The target is VP5, a protein from the Microviridae family of small single-stranded DNA phages; the sequence used here may cover only one domain. The site is a largely hydrophobic surface of strands and neighbouring loops, with backbone groups open to hydrogen bonding. The binder is a nanobody (VHH) of 121 residues.

Target sequence: MTLKFYSFHDAITNGYSSPFLQQNRAQAIRTAKWKANESKLQEIEDISLVELGDFNTETGEMFGAKPNQLCKLVDLKETYNAKS

Starting binder sequence: ELQLVESGGGLVQAGGSLTVSCAASGFPLGNFLMGWSRQAPGKERELVAGIDPLGIIVYADTVKGRFTISRDNAKNTLYLQMNSLKPEDTAMYYCARWDYRPETGKVKTYWGQGTQVTVSG

Folding the sequences together gives this model.
């Protein structure tokens, strides 16, 4: 079985957060949506969810690839209940 | 400077429980993808559990419901609570930190030296 690993990419700094694991893209997008809704809009304007590679759940080995942008966090943020 | 030191392994009877620990130094472990892998004699290393910086946890199917990964950021320590142990759980257990290097698209994995868990049955 293979998991995927993901990061948040900041286009301004060209920085990547430490990777996290998810079973698939839908689960990674759910994580990104949670992060977007916990954040102020200005904090995520330049943040994207990126897919980085595969994680072999049998061996624990990671295999990295070039980052693949899946979505921007601003596109996931709920506007009518987004205050904190 | 970066160190991962496992402890708490030992001999335990089938059906028993054991907690192994990984003391991290040189970095705040809560900011990184951390986990446990194990390797039994004659077998390939396998993932046991992982916890990421967001607190999301994954388990191998073979340990779900029996093992619990956790961390204590104040003590900079990663834990694996193992319940309902089986002889098949006998292995060297390794603490790990997984890093990704965006400049090359490659990964780097830091491993501890491991702690032996032996389940007699």
């Amino acid at each position: 079985m293979t998991l995927k690993f993901y990061s948040f990419h900041d286009a301004i700094t060209n920085g990547y957060s430490s990777p996290f694991l998810q079973q698939n893209r839908a689960q990674a997008i759910r994580t990104a949506k949670w992060k977007a809704n916990e954040s102020k809009l200005q904090e995520i304007e330049d943040i994207s969810l990126v897919e980085l590679g595969d994680f072999n759940t049998e061996t624990g080995e990671m295999f990295g690839a070039k980052p693949n942008q899946l979505c921007k966090l601003v596109d996931l943020k709920e506007t009518y209940n987004a205050k904190s | 400077e970066l160190q991962l030191v496992e402890s708490g392994g030992g001999l335990v009877q089938a059906g028993g429980s054991l907690t192994v620990s990984c003391a991290a130094s040189g970095f705040p472990l809560g900011n990184f993808l951390m986990g446990w892998s194990r390797q039994a004699p004659g077998k390939e290393r396998e993932l046991v559990a992982g916890i990421d910086p967001l607190g999301i946890i994954v388990y191998a199917d073979t340990v779900k419901g029996r093992f619990t990964i956790s961390r204590d950021n104040a003590k900079n320590t990663l834990y694996l609570q193992m319940n309902s142990l089986k002889p098949e759980d006998t292995a060297m257990y390794y603490c790990a930190r997984w890093d990704y290097r965006p400049e090359t698209g490659k990964v780097k994995t830091y491993w501890g030296q491991g702690t032996q868990v032996t389940v007699s049955g």

All structures here are computed, and every verdict on binding is a prediction from a modelled interface, not a measurement. Numbering runs sequentially along each chain rather than by an antibody scheme.

At the start, the binder's CDR1 loop lies against target Ser18, Pro19, Leu21 and Met62, and CDR2 covers the area around target Phe20. CDR3 reaches a hydrophobic patch that includes target Phe5, Leu52, Phe55 and Met62, while framework Leu47 meets the target loop at Thr57 and Glu58. Each trial makes one change to the reference, meaning the best binder so far, which at first is the starting design.

Trial 1. Could Tyr100→Arg in CDR3 boost the binder's affinity for the target?

Prediction: No, it likely reduces binding sharply. In the reference, Tyr100 rests against target Phe5, Leu52 and Pro67 and hydrogen-bonds to the backbone of Ala65. The arginine variant cannot be placed reliably, so its contacts are unknown, but a flexible, charged side chain is probably a poor match for these hydrophobic neighbours.

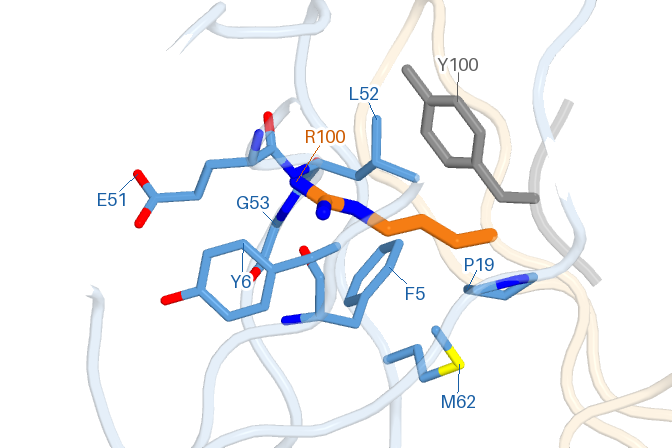
Tyr100→Arg laid onto the reference pose near target Phe5, Pro19, Leu52 and Met62, with the old side chain gray, the new one orange and target residues blue. The close-ups each come from a single predicted structure, whose polar contacts are dashed; the description keeps to bonds found in a majority of the models.

Trial 2. Is the Leu54→Val variant a stronger or weaker binder than the reference?

Prediction: Weaker. Leu54, in CDR2, lies against the rings of target Phe8 and Phe20. Valine is also hydrophobic but is shorter and may not reach them, although the variant's model is too uncertain to show this.

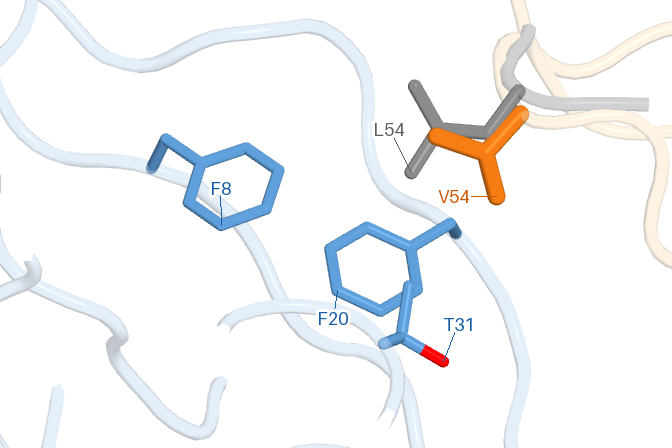
Leu54→Val beside target Phe8, Phe20 and Thr31.

Trial 3. Does Tyr100→Phe undermine what the reference already does well against the target?

Prediction: Yes, it undermines binding. Phenylalanine keeps the aromatic ring but lacks the hydroxyl, the group through which tyrosine's side chain can bond to the backbone of target Ala65. That bond may therefore matter, though no dependable model of the new interface emerges.

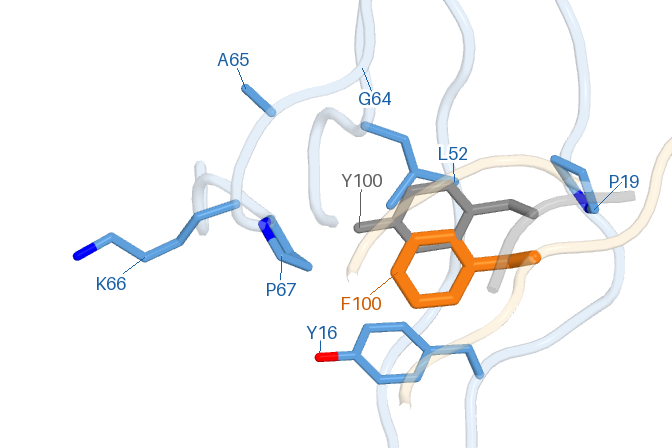
Tyr100→Phe among target Leu52, Gly64, Ala65 and Pro67.

Trial 4. Could Tyr100→Val strengthen the binder's hold on the target?

Prediction: No, it likely reduces binding. How this variant sits on the target is unresolved. A small, branched side chain presumably cannot span target Phe5, Leu52 and Pro67 as tyrosine does, and it offers no hydrogen bond to Ala65.

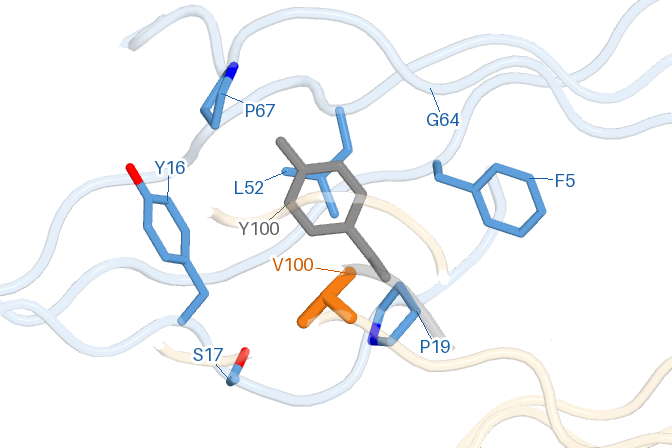
Tyr100→Val with target Phe5, Pro19, Leu52 and Pro67.

Trial 5. Does the Gly105→Tyr variant bind more strongly or more weakly than the reference?

Prediction: Much more strongly. Gly105, in CDR3, only grazes target Gly64 and Ala65. Tyrosine lies along target Ala65, Lys66 and Pro67, and its backbone forms a hydrogen bond with the backbone of Ala65. The ring plausibly covers loop surface that glycine leaves bare and helps hold the two main chains together. This variant becomes the reference.

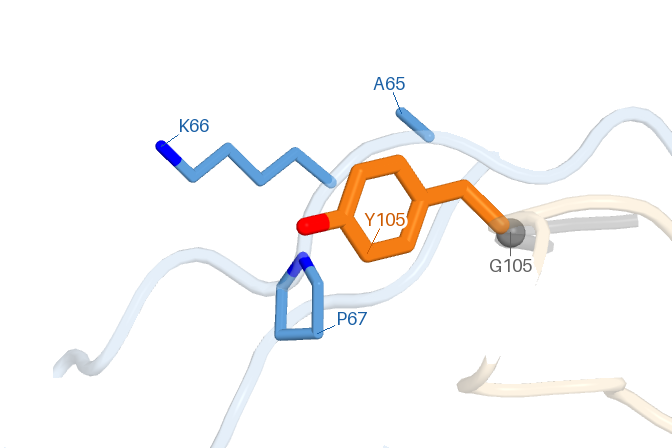
Gly105→Tyr against target Ala65, Lys66 and Pro67.

Trial 6. Does Asp52→Thr undermine the reference's fit to the target?

Prediction: Yes, severely. In the current reference, Asp52 of CDR2 contacts target Phe20 and hydrogen-bonds to the backbone of Leu21. The variant has no trustworthy placement. Threonine can form hydrogen bonds too, but its shorter reach and neutral hydroxyl may be a poor substitute for the carboxylate.

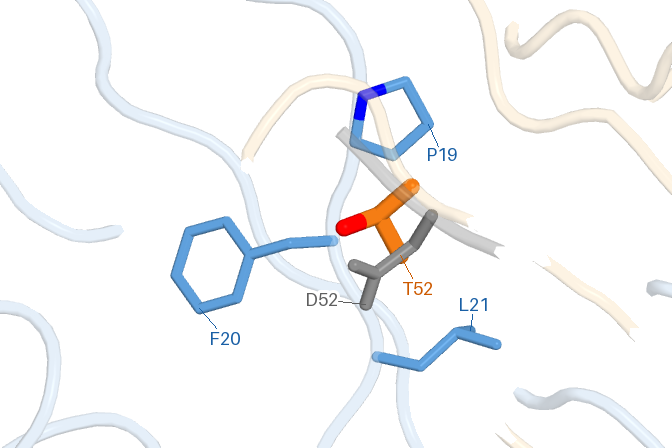
Asp52→Thr near target Pro19, Phe20 and Leu21.

Trial 7. Could Pro53→Gly boost binding to the target?

Prediction: No, binding likely stays level. Pro53, in CDR2, touches target Ser18 and Phe20, whereas glycine makes no lasting contact. Meanwhile binder Leu33 gains a backbone hydrogen bond to target Ser18 and packing against Pro19, which may offset the loss. The reference keeps proline.

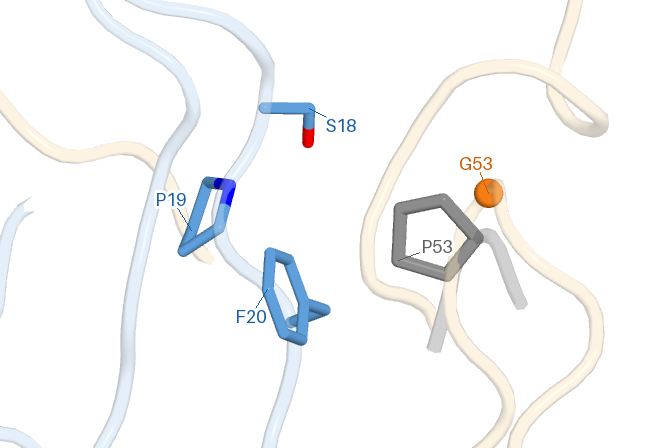
Pro53→Gly beside target Ser18, Pro19 and Phe20.

Trial 8. Is the Tyr100→Leu variant a stronger or weaker binder than the reference?

Prediction: Much weaker. Here Tyr100 contacts target Phe5, Leu52, Gly64 and Pro67 and bonds to the Ala65 backbone. Leucine's contacts cannot be read with confidence, but the result suggests that hydrophobicity alone cannot replace a flat ring with a polar tip.

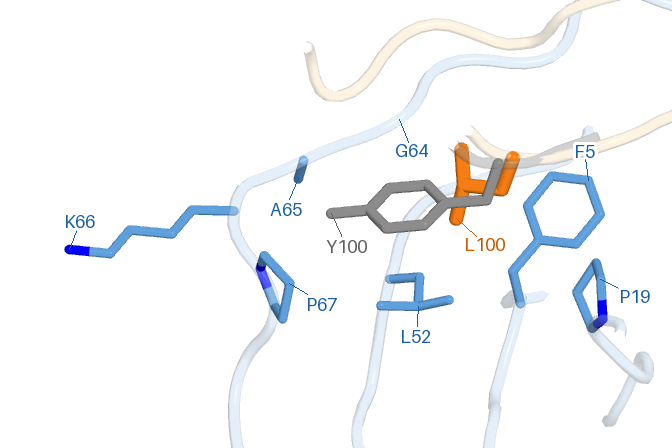
Tyr100→Leu among target Phe5, Leu52, Gly64, Ala65 and Pro67.

Trial 9. Does Val107→Tyr undercut what the reference does well?

Prediction: Yes, it undercuts binding badly. Val107, in CDR3, nestles against target Met62 and Phe63. Tyrosine may be too large for that space, though crowding is only an inference because the modelled complex is unreliable.

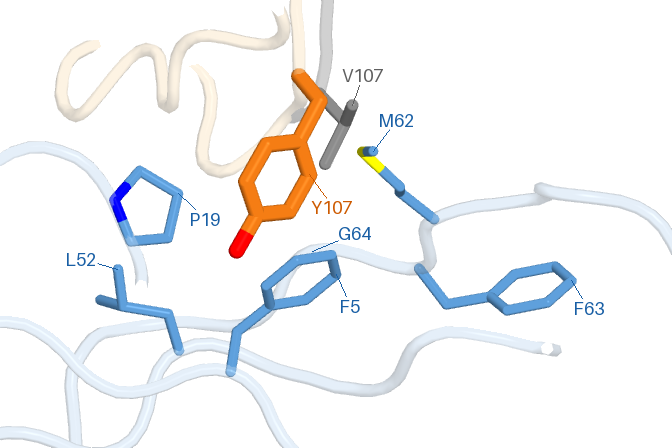
Val107→Tyr near target Phe5, Met62 and Phe63.

Trial 10. Could Phe32→Glu raise the binder's affinity for the target?

Prediction: Yes, it likely boosts binding. Phe32, in CDR1, makes only glancing contact with target Ser18, while glutamate hydrogen-bonds to it. A carboxylate seems a better partner than a nonpolar ring for this polar loop residue. Elsewhere, binder Leu33 gains contact with target Pro19, and binder Tyr100 loses contact with target Pro67. Glu32 joins Tyr105 in the reference.

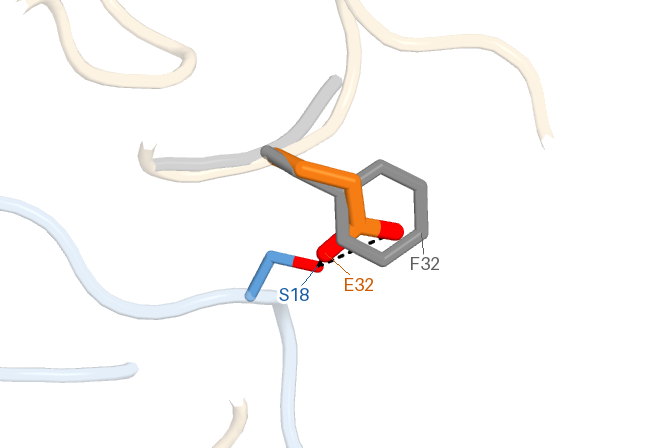
Phe32→Glu beside target Ser18.

Trial 11. Does Ile56→Asn make a stronger or weaker binder than the reference?

Prediction: Stronger. In the reference, Ile56 of CDR2 merely brushes target Leu21 and Gln22. Asparagine hydrogen-bonds to the Leu21 backbone, so its amide probably makes better use of this strand. Nearby, binder Val58 trades target Leu21 for Thr57, and binder Pro53 loses contact with target Phe20. Asn56 is carried forward.

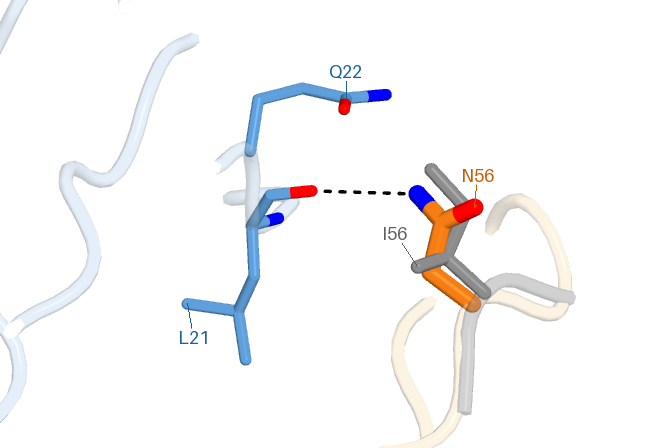
Ile56→Asn next to target Leu21 and Gln22.

Trial 12. Does Val107→Trp undermine the reference's hold on the target?

Prediction: Yes, greatly. Valine now contacts target Phe5, Met62 and Phe63; tryptophan keeps Phe5 and Met62 but exchanges Phe63 for Pro19. Binder Leu33 shifts from target Pro19 and Met62 to Phe5, and binder Leu47 loses its backbone bond with target Glu58. As with tyrosine, bulk is the likely problem, here appearing to displace neighbouring contacts.

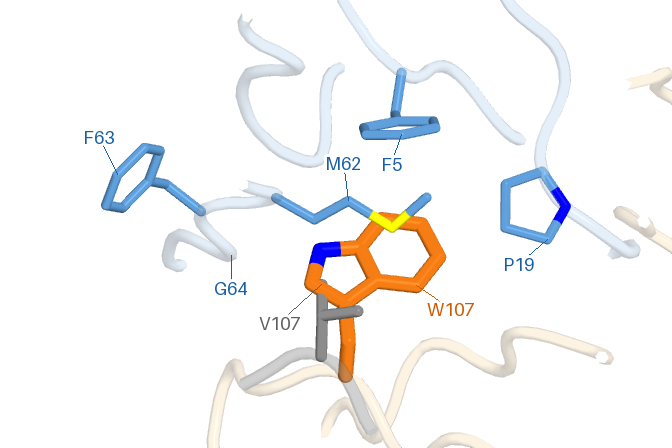
Val107→Trp among target Phe5, Pro19, Met62 and Phe63.

Trial 13. Could Tyr105→His tighten binding to the target?

Prediction: No, binding likely stays about the same. Histidine reproduces both the packing along target Ala65, Lys66 and Pro67 and the main-chain bond with Ala65. Either flat ring appears to serve, which suggests that the tyrosine hydroxyl is dispensable here. Tyr105 stays in the reference.

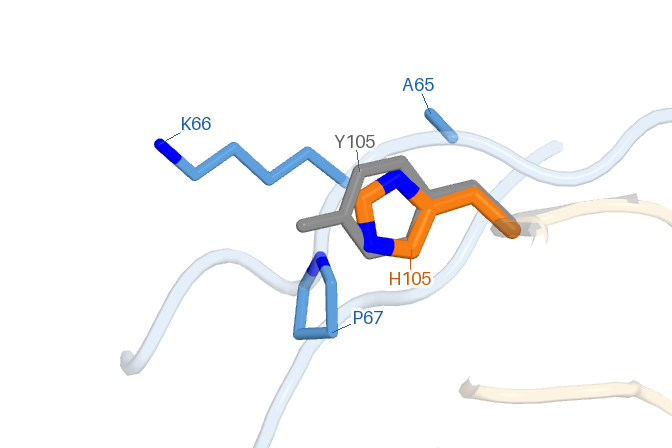
Tyr105→His against target Ala65, Lys66 and Pro67.

Trial 14. With Glu32 and Asn56 now present, is the Tyr100→Leu variant stronger or weaker than the reference?

Prediction: Much weaker, as before. Leucine still touches target Phe5 and Leu52 but lacks tyrosine's contact with Gly64 and its bond to the Ala65 backbone. Binder Leu33 also loses target Met62, and binder Val107 loses target Phe5. Leucine seems to do only part of tyrosine's job, reaching the hydrophobic patch without linking it to Gly64 and Ala65.

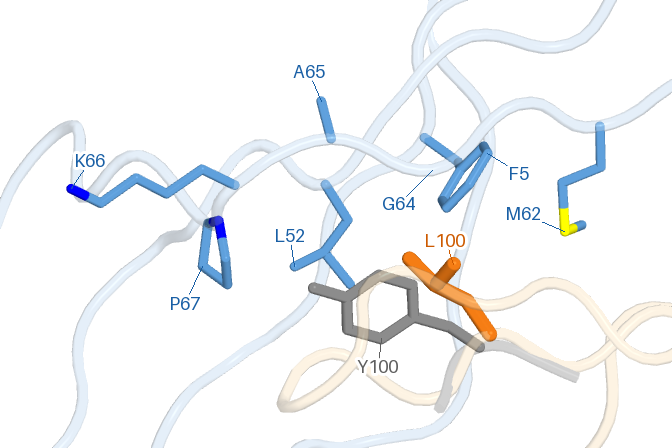
Tyr100→Leu with target Phe5, Leu52, Met62, Gly64 and Ala65.

Trial 15. Does Trp98→Thr undermine what the reference already does well?

Prediction: Yes, by a wide margin. Trp98, in CDR3, presses against target Phe55 and Met62 and hydrogen-bonds to the backbone of Gly60. Threonine retains only Met62, presumably being too short for the rest. The backbone bond between binder Leu47 and target Glu58 also disappears, as does the contact of binder Val107 with target Phe63.

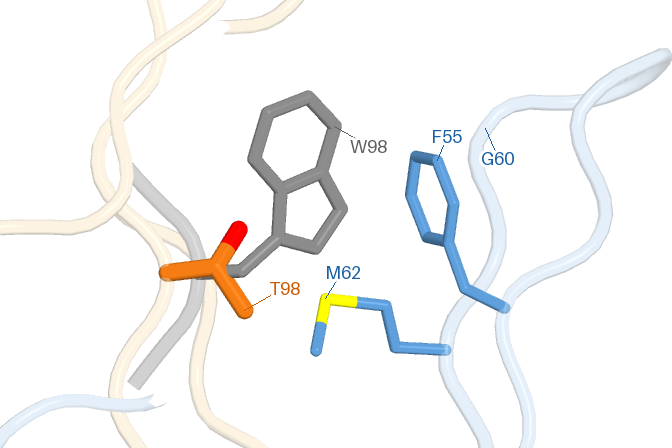
Trp98→Thr near target Phe55, Gly60 and Met62.

Trial 16. Could Asp52→Glu boost the binder's affinity?

Prediction: No, it likely reduces binding sharply. Glutamate keeps aspartate's contact with target Phe20 and its bond to the Leu21 backbone, so its own contacts do not explain the drop. However, binder Glu32 loses its bond to target Ser18, and binder Leu54 comes away from Phe20. Accommodating the longer side chain may shift the surrounding loops.

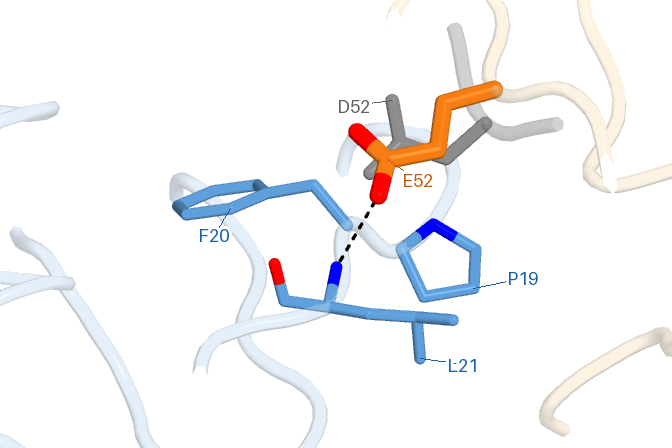
Asp52→Glu beside target Pro19, Phe20 and Leu21.

Trial 17. Is the Glu32→His variant a stronger or weaker binder than the reference?

Prediction: Weaker. Both side chains hydrogen-bond to target Ser18. Binder Pro53 and Tyr100 regain target Phe20 and Pro67, respectively, while binder Val107 loses target Phe5. These mixed shifts give no clear reason for the decline.

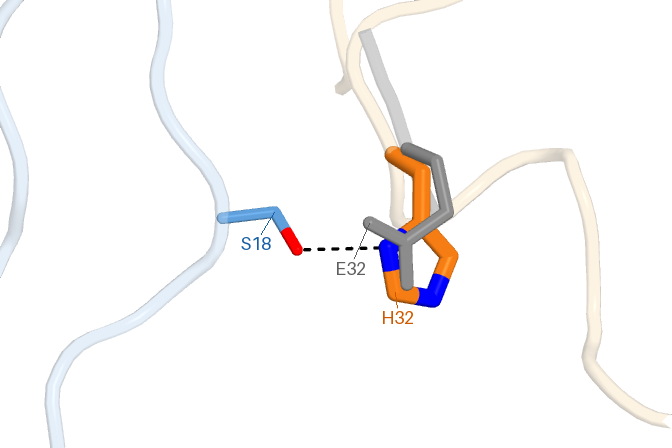
Glu32→His next to target Ser18.

Trial 18. Does Trp98→Phe undermine the reference's binding?

Prediction: Yes, it weakens it. Phenylalanine preserves the packing against target Phe55 and Met62 but has no ring NH to bond with the Gly60 backbone. Binder Val107 also loses target Phe5 and Phe63. The setback is smaller than with threonine, suggesting that both aromatic packing and the hydrogen bond contribute.

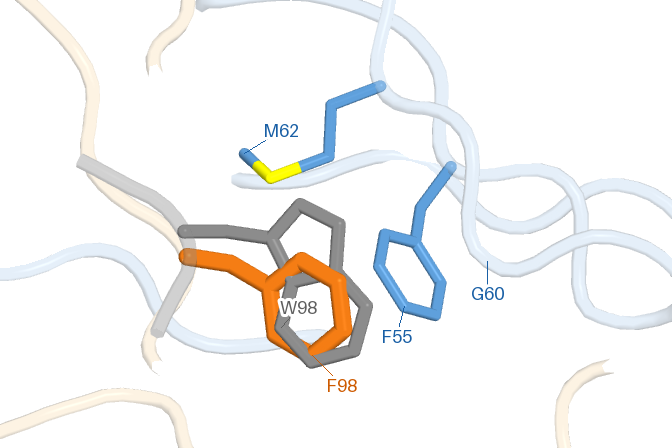
Trp98→Phe with target Phe55, Gly60 and Met62.

The best design overall is the variant from trial 11, which combines Phe32→Glu, Ile56→Asn and Gly105→Tyr. It is predicted to bind far better than the starting design, and its interface is modelled with confidence.

Final binder sequence: ELQLVESGGGLVQAGGSLTVSCAASGFPLGNELMGWSRQAPGKERELVAGIDPLGNIVYADTVKGRFTISRDNAKNTLYLQMNSLKPEDTAMYYCARWDYRPETYKVKTYWGQGTQVTVSG

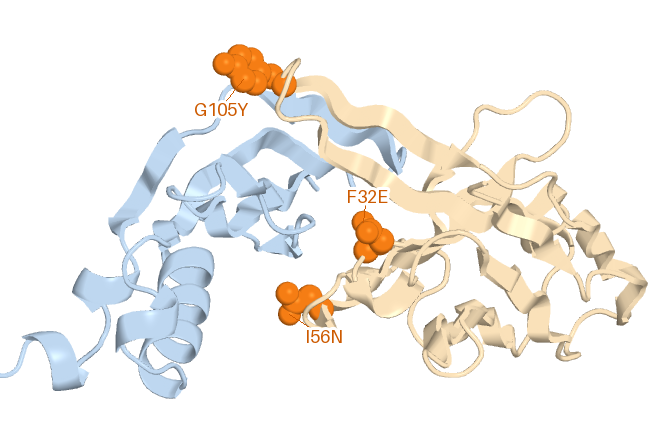
The whole final complex, with the target pale blue, the binder pale orange and the side chains that differ from the start as orange spheres.

Against this target, the predictions favor a binder that covers the hydrophobic surface while hydrogen-bonding to the backbone beside it. In CDR3, that means Trp98 on target Phe55 and Met62 with a bond to Gly60, and Tyr100 on target Phe5 and Leu52 with a bond to Ala65. They also favor a flat ring at binder position 105, tyrosine or histidine, along target Ala65 to Pro67, and a compact valine at binder position 107.

In CDR1 and CDR2, the predictions favor well-placed polar side chains: Glu32 for target Ser18, and Asp52 and Asn56 for the backbone of target Leu21. Binder Leu54 is preferred to valine beside target Phe20, while binder position 53 tolerates glycine. Binder Leu33 and Leu47 also make substantial contact, but no trial changes them.

The changes to avoid, by these predictions, are large aromatics at binder position 107, replacements at 98 or 100 that give up the ring or its hydrogen-bonding group, and threonine or glutamate at 52. Even conservative changes such as Tyr100→Phe and Asp52→Glu are expected to cost binding, so the length of a side chain and the placement of its polar group appear to matter alongside its chemical class.